# Side-chain swaps in a minibinder against a DUF4363 family protein

The target is a DUF4363 family protein from Eubacteriales.

Target sequence: MARTYIAAFLLLITLTGAFFAHRYTRSLSSSLAEEVPLWAEEARSGALDALESRYQRLSPLLSTFYVHSSIEEIGQVLEECQGCLEVEKDREYHQKARLLRYLLLRLPSSDDPTWENIL

Starting binder sequence: SEYNAAFYAVILAIKTLKAAIELVEEAMEEGGGEEEEEEAEKKILLLALKAQLKYYNYLKDNFDYNQ

Structure prediction before any mutation:
């Protein structure tokens, strides 16, 4: 009897941990999306460099929870945004920045583990 | 450092779930003559524990690929 109750308690702890880990990683991807500088002037003020630094620190953790191809695509578009700033293509930058924000916002909904992967 | 903390948390969760599975399996072995409802509850708990362990092993495998 006591062993069954202890096991149920341990299950609840690990379920609670998994729930909060998923909420935390979704919060991180949304926070990154909100920090995307949509205009080249804002990006040149240092906002894009700050976003890149934060993304590089977070990408190993995000890659743990999400499909690697989605993480690679985000990294590629981020590099393209930096390239647009270097060659002063401000309209192209704006288009790429909108794509980057979209990819970050969709990340949690497109790559969440399915119950099929668990079961 | 956040990455390392998450890895250790996943490893700890795996060990915890394995220990919990052993507890239920031992209880099922000792419980001959128990009511059908109690045995069904243990089977459901065991399935839930194994499903949760499968999830955490999936996370652990993702950590291995990222290193």
């Amino acid at each position: 009897m006591a062993r069954t109750y202890i096991a149920a308690f341990l299950l609840l702890i690990t379920l609670t941990g998994a729930f909060f880990a998923h909420r935390y990683t979704r919060s991180l991807s949304s926070s990154l999306a909100e920090e995307v500088p949509l205009w080249a002037e804002e990006a040149r003020s240092g906002a894009l460099d700050a976003l890149e630094s934060r993304y590089q620190r977070l990408s190993p953790l995000l890659s743990t929870f999400y499909v690697h191809s989605s993480i690679e695509e985000i990294g590629q578009v981020l590099e393209e945004c930096q390239g647009c700033l270097e060659v002063e293509k401000d309209r192209e930058y704006h288009q790429k920045a909108r794509l980057l924000r979209y990819l970050l916002l969709r990340l949690p909904s497109s790559d969440d583990p399915t119950w099929e992967n668990i079961l | 450092s956040e990455y390392n903390a998450a890895f250790y948390a996943v490893i700890l969760a795996i060990k915890t779930l394995k220990a919990a599975i052993e507890l239920v399996e031992e209880a099922m072995e000792e419980g001959g003559g128990e009511e059908e409802e109690e045995e069904a509850e243990k089977k459901i708990l065991l399935l839930a524990l194994k499903a949760q362990l499968k999830y955490y092993n999936y996370l652990k495998d993702n950590f291995d690929y990222n290193q």

All structures and binding effects here are model predictions, and experiments might show something different.

## Step 1: Glu38Arg and Ala51Val

Swapping Glu38Arg and Ala51Val into the binder's second helix lowers predicted affinity. Originally, Glu38 only grazes target Met1, and Ala51 lies at the edge of target Ile118 and Leu119. The variant cannot be placed reliably, so its contacts are unknown. The charge reversal could be responsible, as could valine's weaker preference for helices. The starting design remains the current lead.

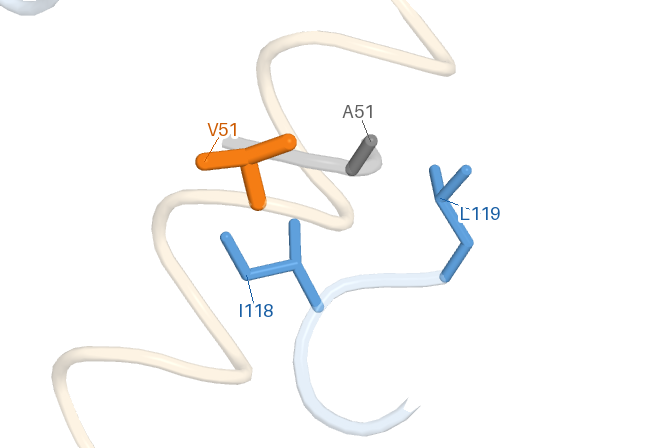
Ala51Val near target Ile118 and Leu119, overlaid on the earlier pose, with the old side chain gray, the new one orange and target residues blue. Each close-up shows one of several predicted models, with close polar atoms joined by dashes; only those that persist from model to model count as bonds in the text.

## Step 2: Thr16Ile, Leu45Ile and Leu49Arg

With Thr16Ile in the first helix and Leu45Ile and Leu49Arg in the second, predicted affinity is far lower. The original residues rest against target Leu10, Ala8 and Leu11, respectively. No dependable pose emerges for the variant. Placing a charge against nonpolar Leu11 is a plausible cause, although the swaps cannot be judged separately. None is kept.

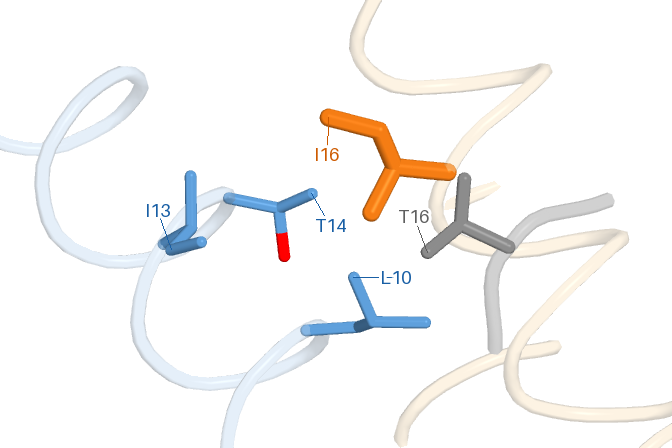
Thr16Ile beside target Leu10, Ile13 and Thr14.

## Step 3: Glu34Asn, Gln52Ile and Tyr55Leu

Glu34Asn, Gln52Ile and Tyr55Leu together give lower predicted affinity and are dropped. Glu34 sits in a binder loop without lasting target contact. In the second helix, Gln52 lies against target Leu11 and Leu15 and hydrogen-bonds to the Thr14 backbone, while Tyr55 meets target Ile118. The new arrangement is uncertain, but isoleucine cannot supply that hydrogen bond and leucine has less reach than tyrosine. Either may matter.

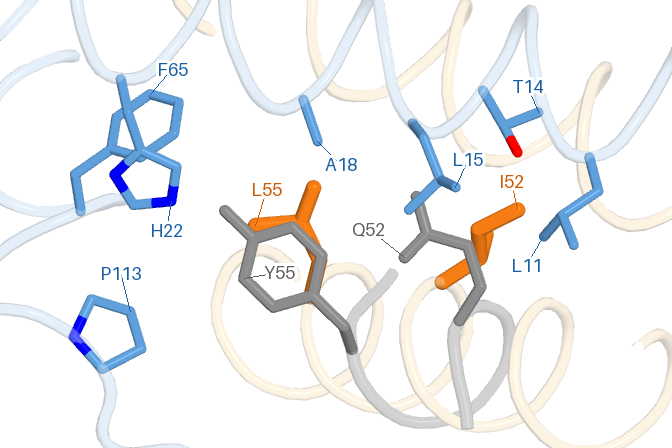
Tyr55Leu and Gln52Ile, overlaid on the earlier pose, near target Leu11, Thr14, Leu15 and His22.

## Step 4: Gln52Ile, Lys54Glu and Tyr56Phe

The second-helix swaps Gln52Ile, Lys54Glu and Tyr56Phe also lower predicted affinity. In the current lead, Lys54 leans on target Ile118, and Tyr56 hydrogen-bonds to the target backbone at Thr14 and Ala18. The variant has no trustworthy pose. It lacks both the Gln52 amide and the Tyr56 hydroxyl, which suggests that polar groups reaching the target backbone are useful even on this largely nonpolar surface.

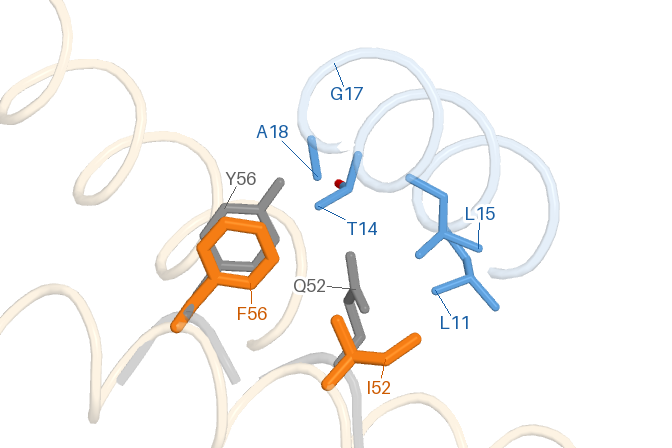
Gln52Ile and Tyr56Phe with target Leu11, Thr14, Leu15 and Ala18.

## Step 5: Tyr3Val, Glu34Tyr and Tyr55Ser

After Tyr3Val, Glu34Tyr and Tyr55Ser, predicted affinity is lower than for the current lead. Tyr3, early in the first helix, normally covers target Pro60, and Tyr55 contacts target Ile118. Both rings give way to much smaller side chains, while the added tyrosine goes into the loop. Lost packing is a reasonable inference, though the variant's placement is too uncertain to confirm it.

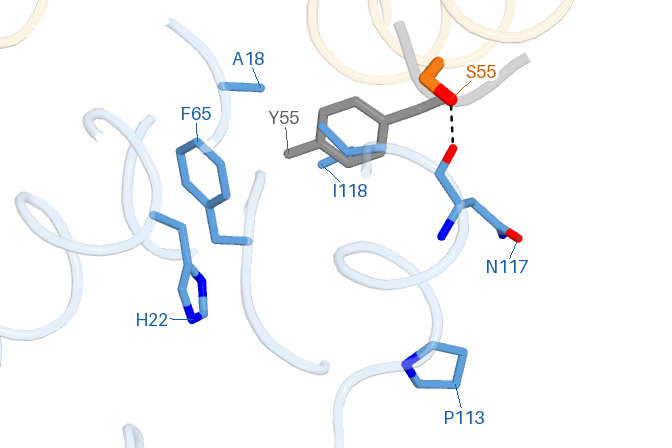
Tyr55Ser among target His22, Phe65, Pro113 and Ile118.

## Step 6: Ala27Val and Leu45Phe

Pairing Ala27Val with Leu45Phe lowers predicted affinity, so the starting design stays. Ala27 in the first helix brushes target Arg3 and Thr4, and Leu45 in the second sits against target Ala8. Both swaps add bulk opposite the start of the target's first helix. They may crowd a close approach, but there is no reliable model of the new contacts.

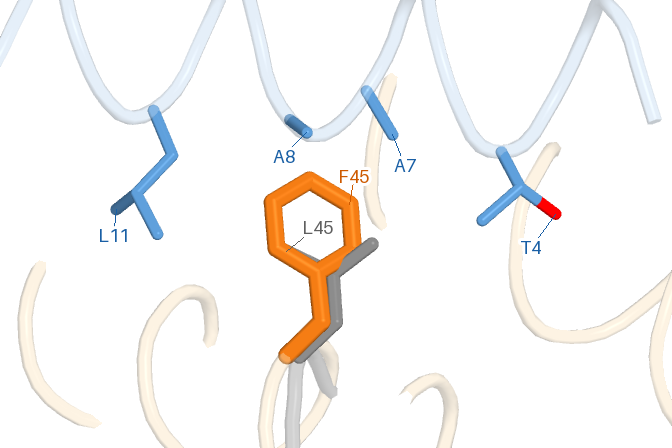
Leu45Phe, overlaid on the earlier pose, with target Thr4, Ala7, Ala8 and Leu11.

## Step 7: Thr16Met, Tyr56Val and Asn62Leu

Thr16Met, Tyr56Val and Asn62Leu yield lower predicted affinity and are set aside. Beforehand, Thr16 touches target Leu10, Tyr56 bonds to the target backbone, and Asn62, late in the second helix, hydrogen-bonds to the backbone of target Thr64. Valine and leucine side chains cannot form these bonds. That could explain the decline, although the variant's position on the target is unresolved.

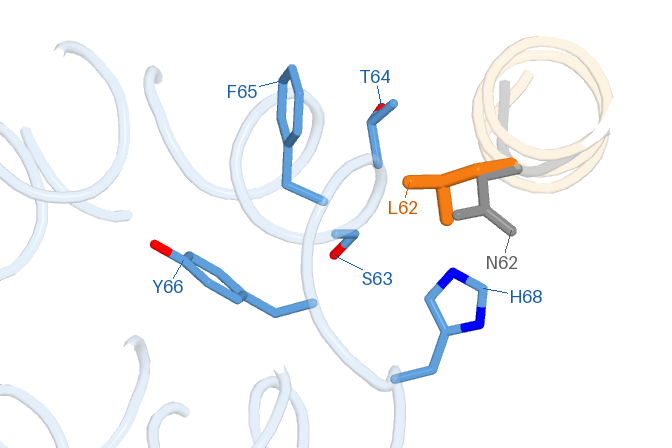
Asn62Leu near target Ser63, Thr64, Phe65 and His68.

## Step 8: Tyr3Phe, Ala6Met and Asp64Glu

With Tyr3Phe, Ala6Met and Asp64Glu, predicted affinity is far higher, and this variant becomes the current lead. In the first helix, Ala6 scarcely reached target Leu61, whereas Met6 nestles among target Ala21, Tyr24, Leu61 and Phe65. Phe3 retains the contact with target Pro60 and adds Leu61. Binder position 64, in the second helix, has no lasting contact before or after.

Elsewhere, binder Glu2, Glu38 and Leu45 gain contacts with target Tyr24, Met1 and Thr4, respectively. The likeliest explanation is that long, flexible methionine fills a nonpolar hollow between target helices, with phenylalanine extending the patch. No swap is tested alone, however, so the credit is shared.

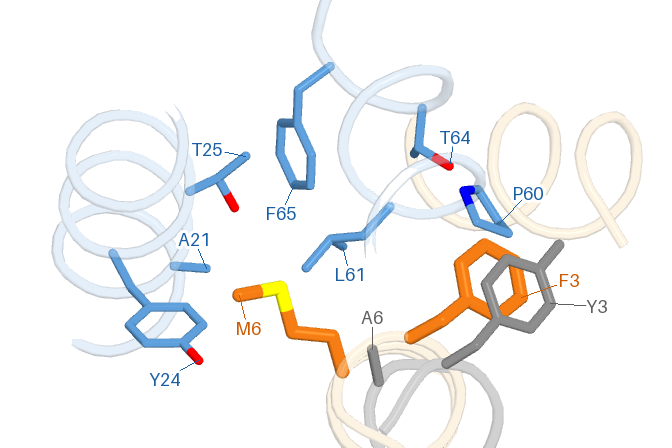
Ala6Met and Tyr3Phe with target Ala21, Tyr24, Pro60, Leu61 and Phe65.

## Step 9: Leu23Val and Leu59Lys

Leu23Val and Leu59Lys leave predicted affinity about the same and are not adopted. In the first helix, Val23 keeps leucine's contact with target Arg3 but not Ile6. In the second, Lys59 lies against target Phe65 as leucine did, presumably using its hydrocarbon stem.

Binder Glu2 gains a hydrogen bond to target Tyr24, binder Leu45 leaves target Thr4, and binder Gln52 loses packing and a hydrogen bond at target Thr14. These changes appear either minor or mutually offsetting.

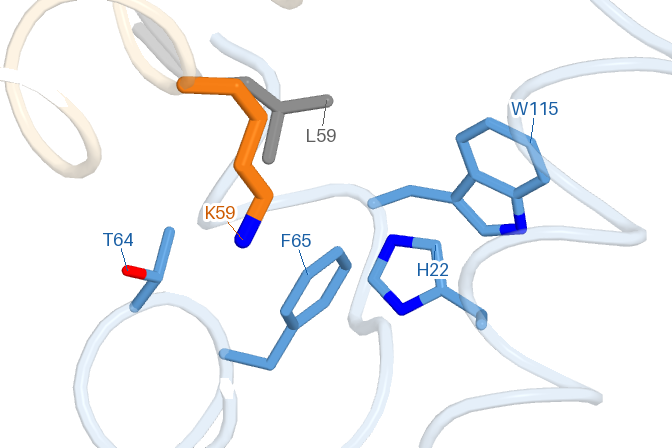
Leu59Lys beside target His22, Thr64, Phe65 and Trp115.

## Step 10: Glu38Arg and Leu49Phe

Introducing Glu38Arg and Leu49Phe into the second helix makes predicted affinity far lower. In the current lead, Glu38 contacts target Met1 and Leu49 contacts target Leu11; the variant finds no convincing pose. Both arginine and phenylalanine at position 49 have now accompanied large losses, suggesting a need for leucine's shape as well as its nonpolar character. Glu38Arg also featured in the decline at step 1 and may contribute.

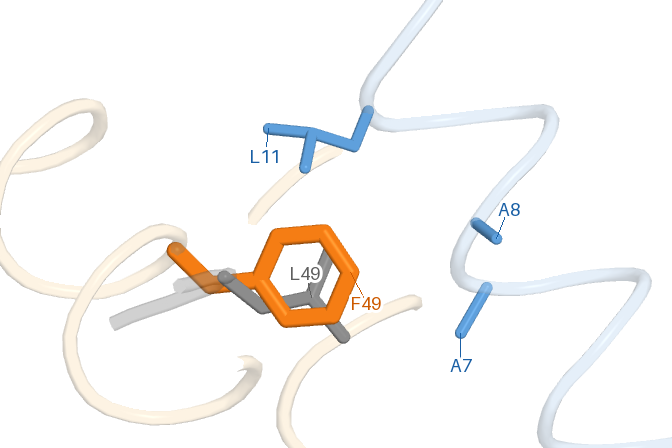
Leu49Phe opposite target Ala7, Ala8 and Leu11.

## Step 11: Leu23Thr and Phe63Leu

For Leu23Thr with Phe63Leu, predicted affinity is far lower. Phe63, near the end of the second helix, spans target Leu61, Thr64 and Phe65, but leucine reaches only Thr64. Thr23 keeps target Arg3 and loses Ile6, as valine did without evident cost in step 9. This points toward the missing ring, although threonine's polarity may also matter.

Nearby, binder Phe3 loses target Leu61 and binder Met6 loses target Tyr24, as though the whole cluster loosens. New hydrogen bonds from binder Glu2 and Asn66 do not compensate.

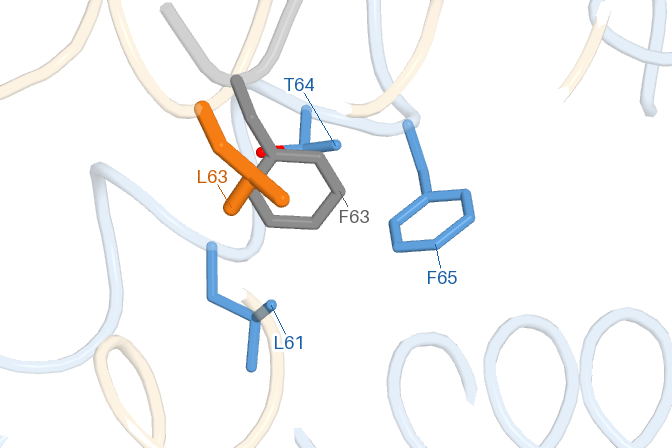
Phe63Leu with target Leu61, Thr64 and Phe65.

## Step 12: Glu26Asp, Tyr56Phe and Leu59Val

Glu26Asp, Tyr56Phe and Leu59Val sharply lower predicted affinity, and the current lead stands. Glu26 in the first helix only skims target Arg3, while Leu59 contacts target Phe65. Tyr56 both rests on target Thr14 and Ala18 and bonds to their backbone. The new contacts cannot be established. Loss of the tyrosine hydroxyl is again a suspect, as in step 4, and valine may also be too short to reach Phe65.

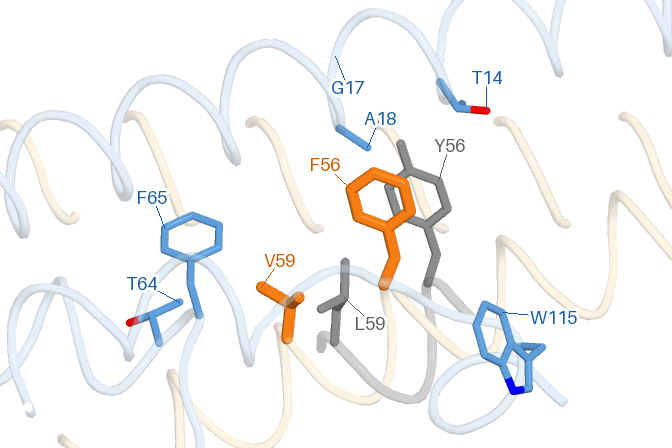
Tyr56Phe and Leu59Val near target Thr14, Ala18, Thr64 and Phe65.

## Step 13: Phe3Tyr and Lys54Glu

When Phe3Tyr is combined with Lys54Glu, predicted affinity is far lower. Tyr3 touches target Pro60 and Leu61 just as Phe3 does, and neither residue at binder position 54 holds a steady contact, so the direct contacts do not explain the drop. Elsewhere, binder Met6 again loses target Tyr24, and binder Gln52 loses contacts with target Thr14. An awkwardly placed hydroxyl or the reversed charge could be responsible. Neither swap is retained.

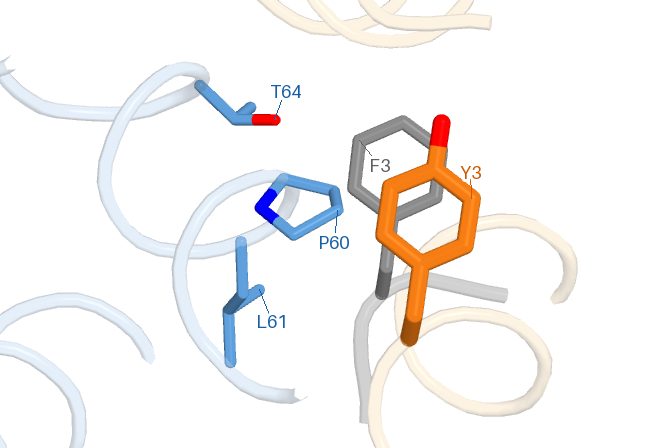
Phe3Tyr beside target Pro60, Leu61 and Thr64.

## Step 14: Phe3Leu, Ala13Arg and Tyr56Asp

The combination of Phe3Leu, Ala13Arg and Tyr56Asp has far lower predicted affinity than the current lead. Leu3 preserves the contacts with target Pro60 and Leu61. In the first helix, Arg13 stretches across target Thr14 and Ala18, where alanine hardly reached Thr14.

Asp56, however, holds none of tyrosine's contacts, probably because it is short and charged. Binder Met6 and Phe63 also lose target Tyr24 and Phe65, respectively, and binder Tyr55 loses a hydrogen bond to target His22. Removing Tyr56 is a plausible cause, consistent with its earlier replacements.

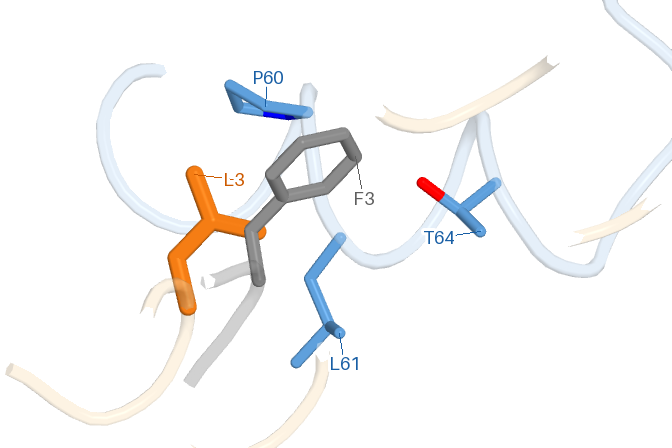
Phe3Leu with target Pro60, Leu61 and Thr64.

## Step 15: Glu2Tyr, Leu23Asp and Leu45Ser

Glu2Tyr, Leu23Asp and Leu45Ser send predicted affinity far lower and are discarded. In the current lead, Glu2 at the start of the first helix meets target Tyr24, Leu23 lies along target Arg3 and Ile6, and Leu45 covers target Thr4 and Ala8. The variant has no well-defined placement. Although aspartate could in principle pair with Arg3, replacing both leucines with short polar residues probably strips away useful nonpolar packing.

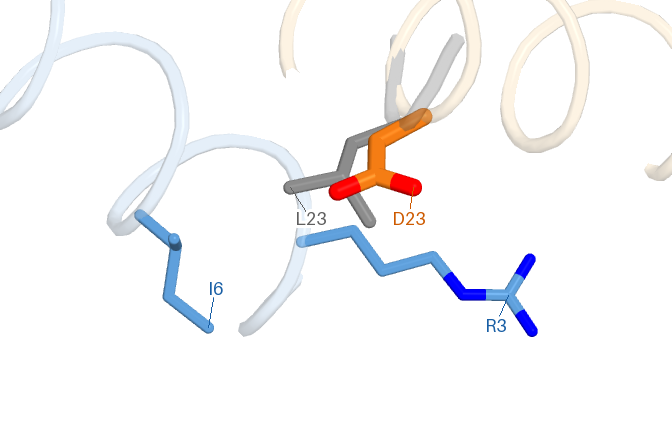
Leu23Asp, overlaid on the earlier pose, near target Arg3 and Ile6.

## Step 16: Thr16Ile and Ala51Ser

With Thr16Ile and Ala51Ser, predicted affinity is higher, and both swaps enter the current lead. Ile16 keeps threonine's contact with target Leu10 and extends to Thr14, as suits a larger, nonpolar side chain with similar branching. Ser51 lightly touches target Ile118 and Leu119, where alanine had no persistent contact.

Binder Lys54 regains target Ile118, while binder Glu38 leaves target Met1 and binder Gln52 gives up some contact with target Thr14. Better packing at position 16 may drive the gain, but serine's share is unknown. The result also suggests that the loss in step 2 came from the swaps accompanying Thr16Ile.

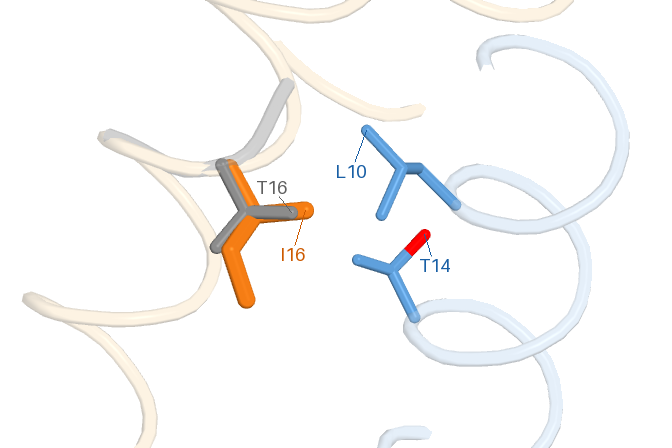
Thr16Ile against target Leu10 and Thr14.

## Step 17: Ala19Ile and Lys43Glu

After Ala19Ile and Lys43Glu, predicted affinity is essentially unchanged, so the current lead is kept. Neither original residue engages the target steadily. Ile19 in the first helix just reaches target Leu10, Glu43 in the second still makes no lasting contact, and binder Lys54 loses target Ile118. Both swapped positions seem too peripheral to matter much.

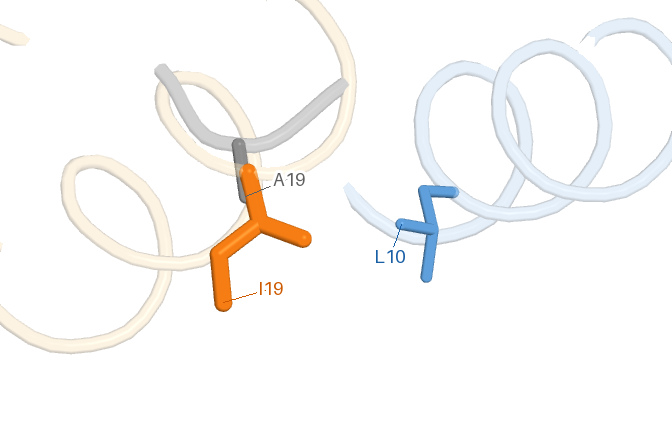
Ala19Ile near target Leu10.

## The resulting design

The best design is that of step 16, which carries Tyr3Phe, Ala6Met, Thr16Ile, Ala51Ser and Asp64Glu. Its predicted affinity is far higher than that of the starting binder, and its interface is modelled with moderate confidence.

Final binder sequence: SEFNAMFYAVILAIKILKAAIELVEEAMEEGGGEEEEEEAEKKILLLALKSQLKYYNYLKDNFEYNQ

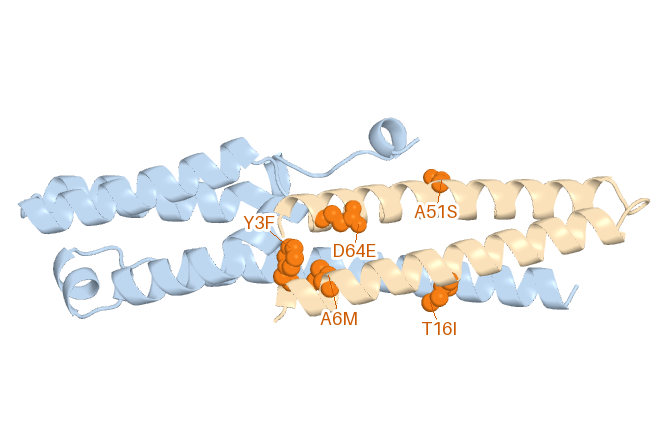
The whole final complex, with the target pale blue, the binder pale orange and the side chains that differ from the start as orange spheres.

## What this target wants from a binder

The predictions favor a nonpolar cluster of binder Phe3, Met6 and Phe63 around target Leu61 and Phe65, with methionine reaching across to target Ala21 and Tyr24. Along the target's first helix, they favor medium-sized aliphatic side chains: Ile16 against target Leu10 and Thr14, Leu45 against target Thr4 and Ala8, and Leu49 against target Leu11.

Polar groups appear most useful where they reach the target backbone, as binder Gln52 does at Thr14, Tyr56 at Thr14 and Ala18, and Asn62 at Thr64. Binder Tyr55 adds a hydrogen bond to target His22 and packing against Ile118. There is some latitude at binder positions 19, 23, 43 and 59.

Because the swaps come in groups, these preferences remain inferences. On that basis, the predictions argue against replacing Tyr56 or Gln52, shrinking Tyr55 or Phe63, putting charge or an aromatic ring at position 49, and using short polar residues at positions 23 and 45.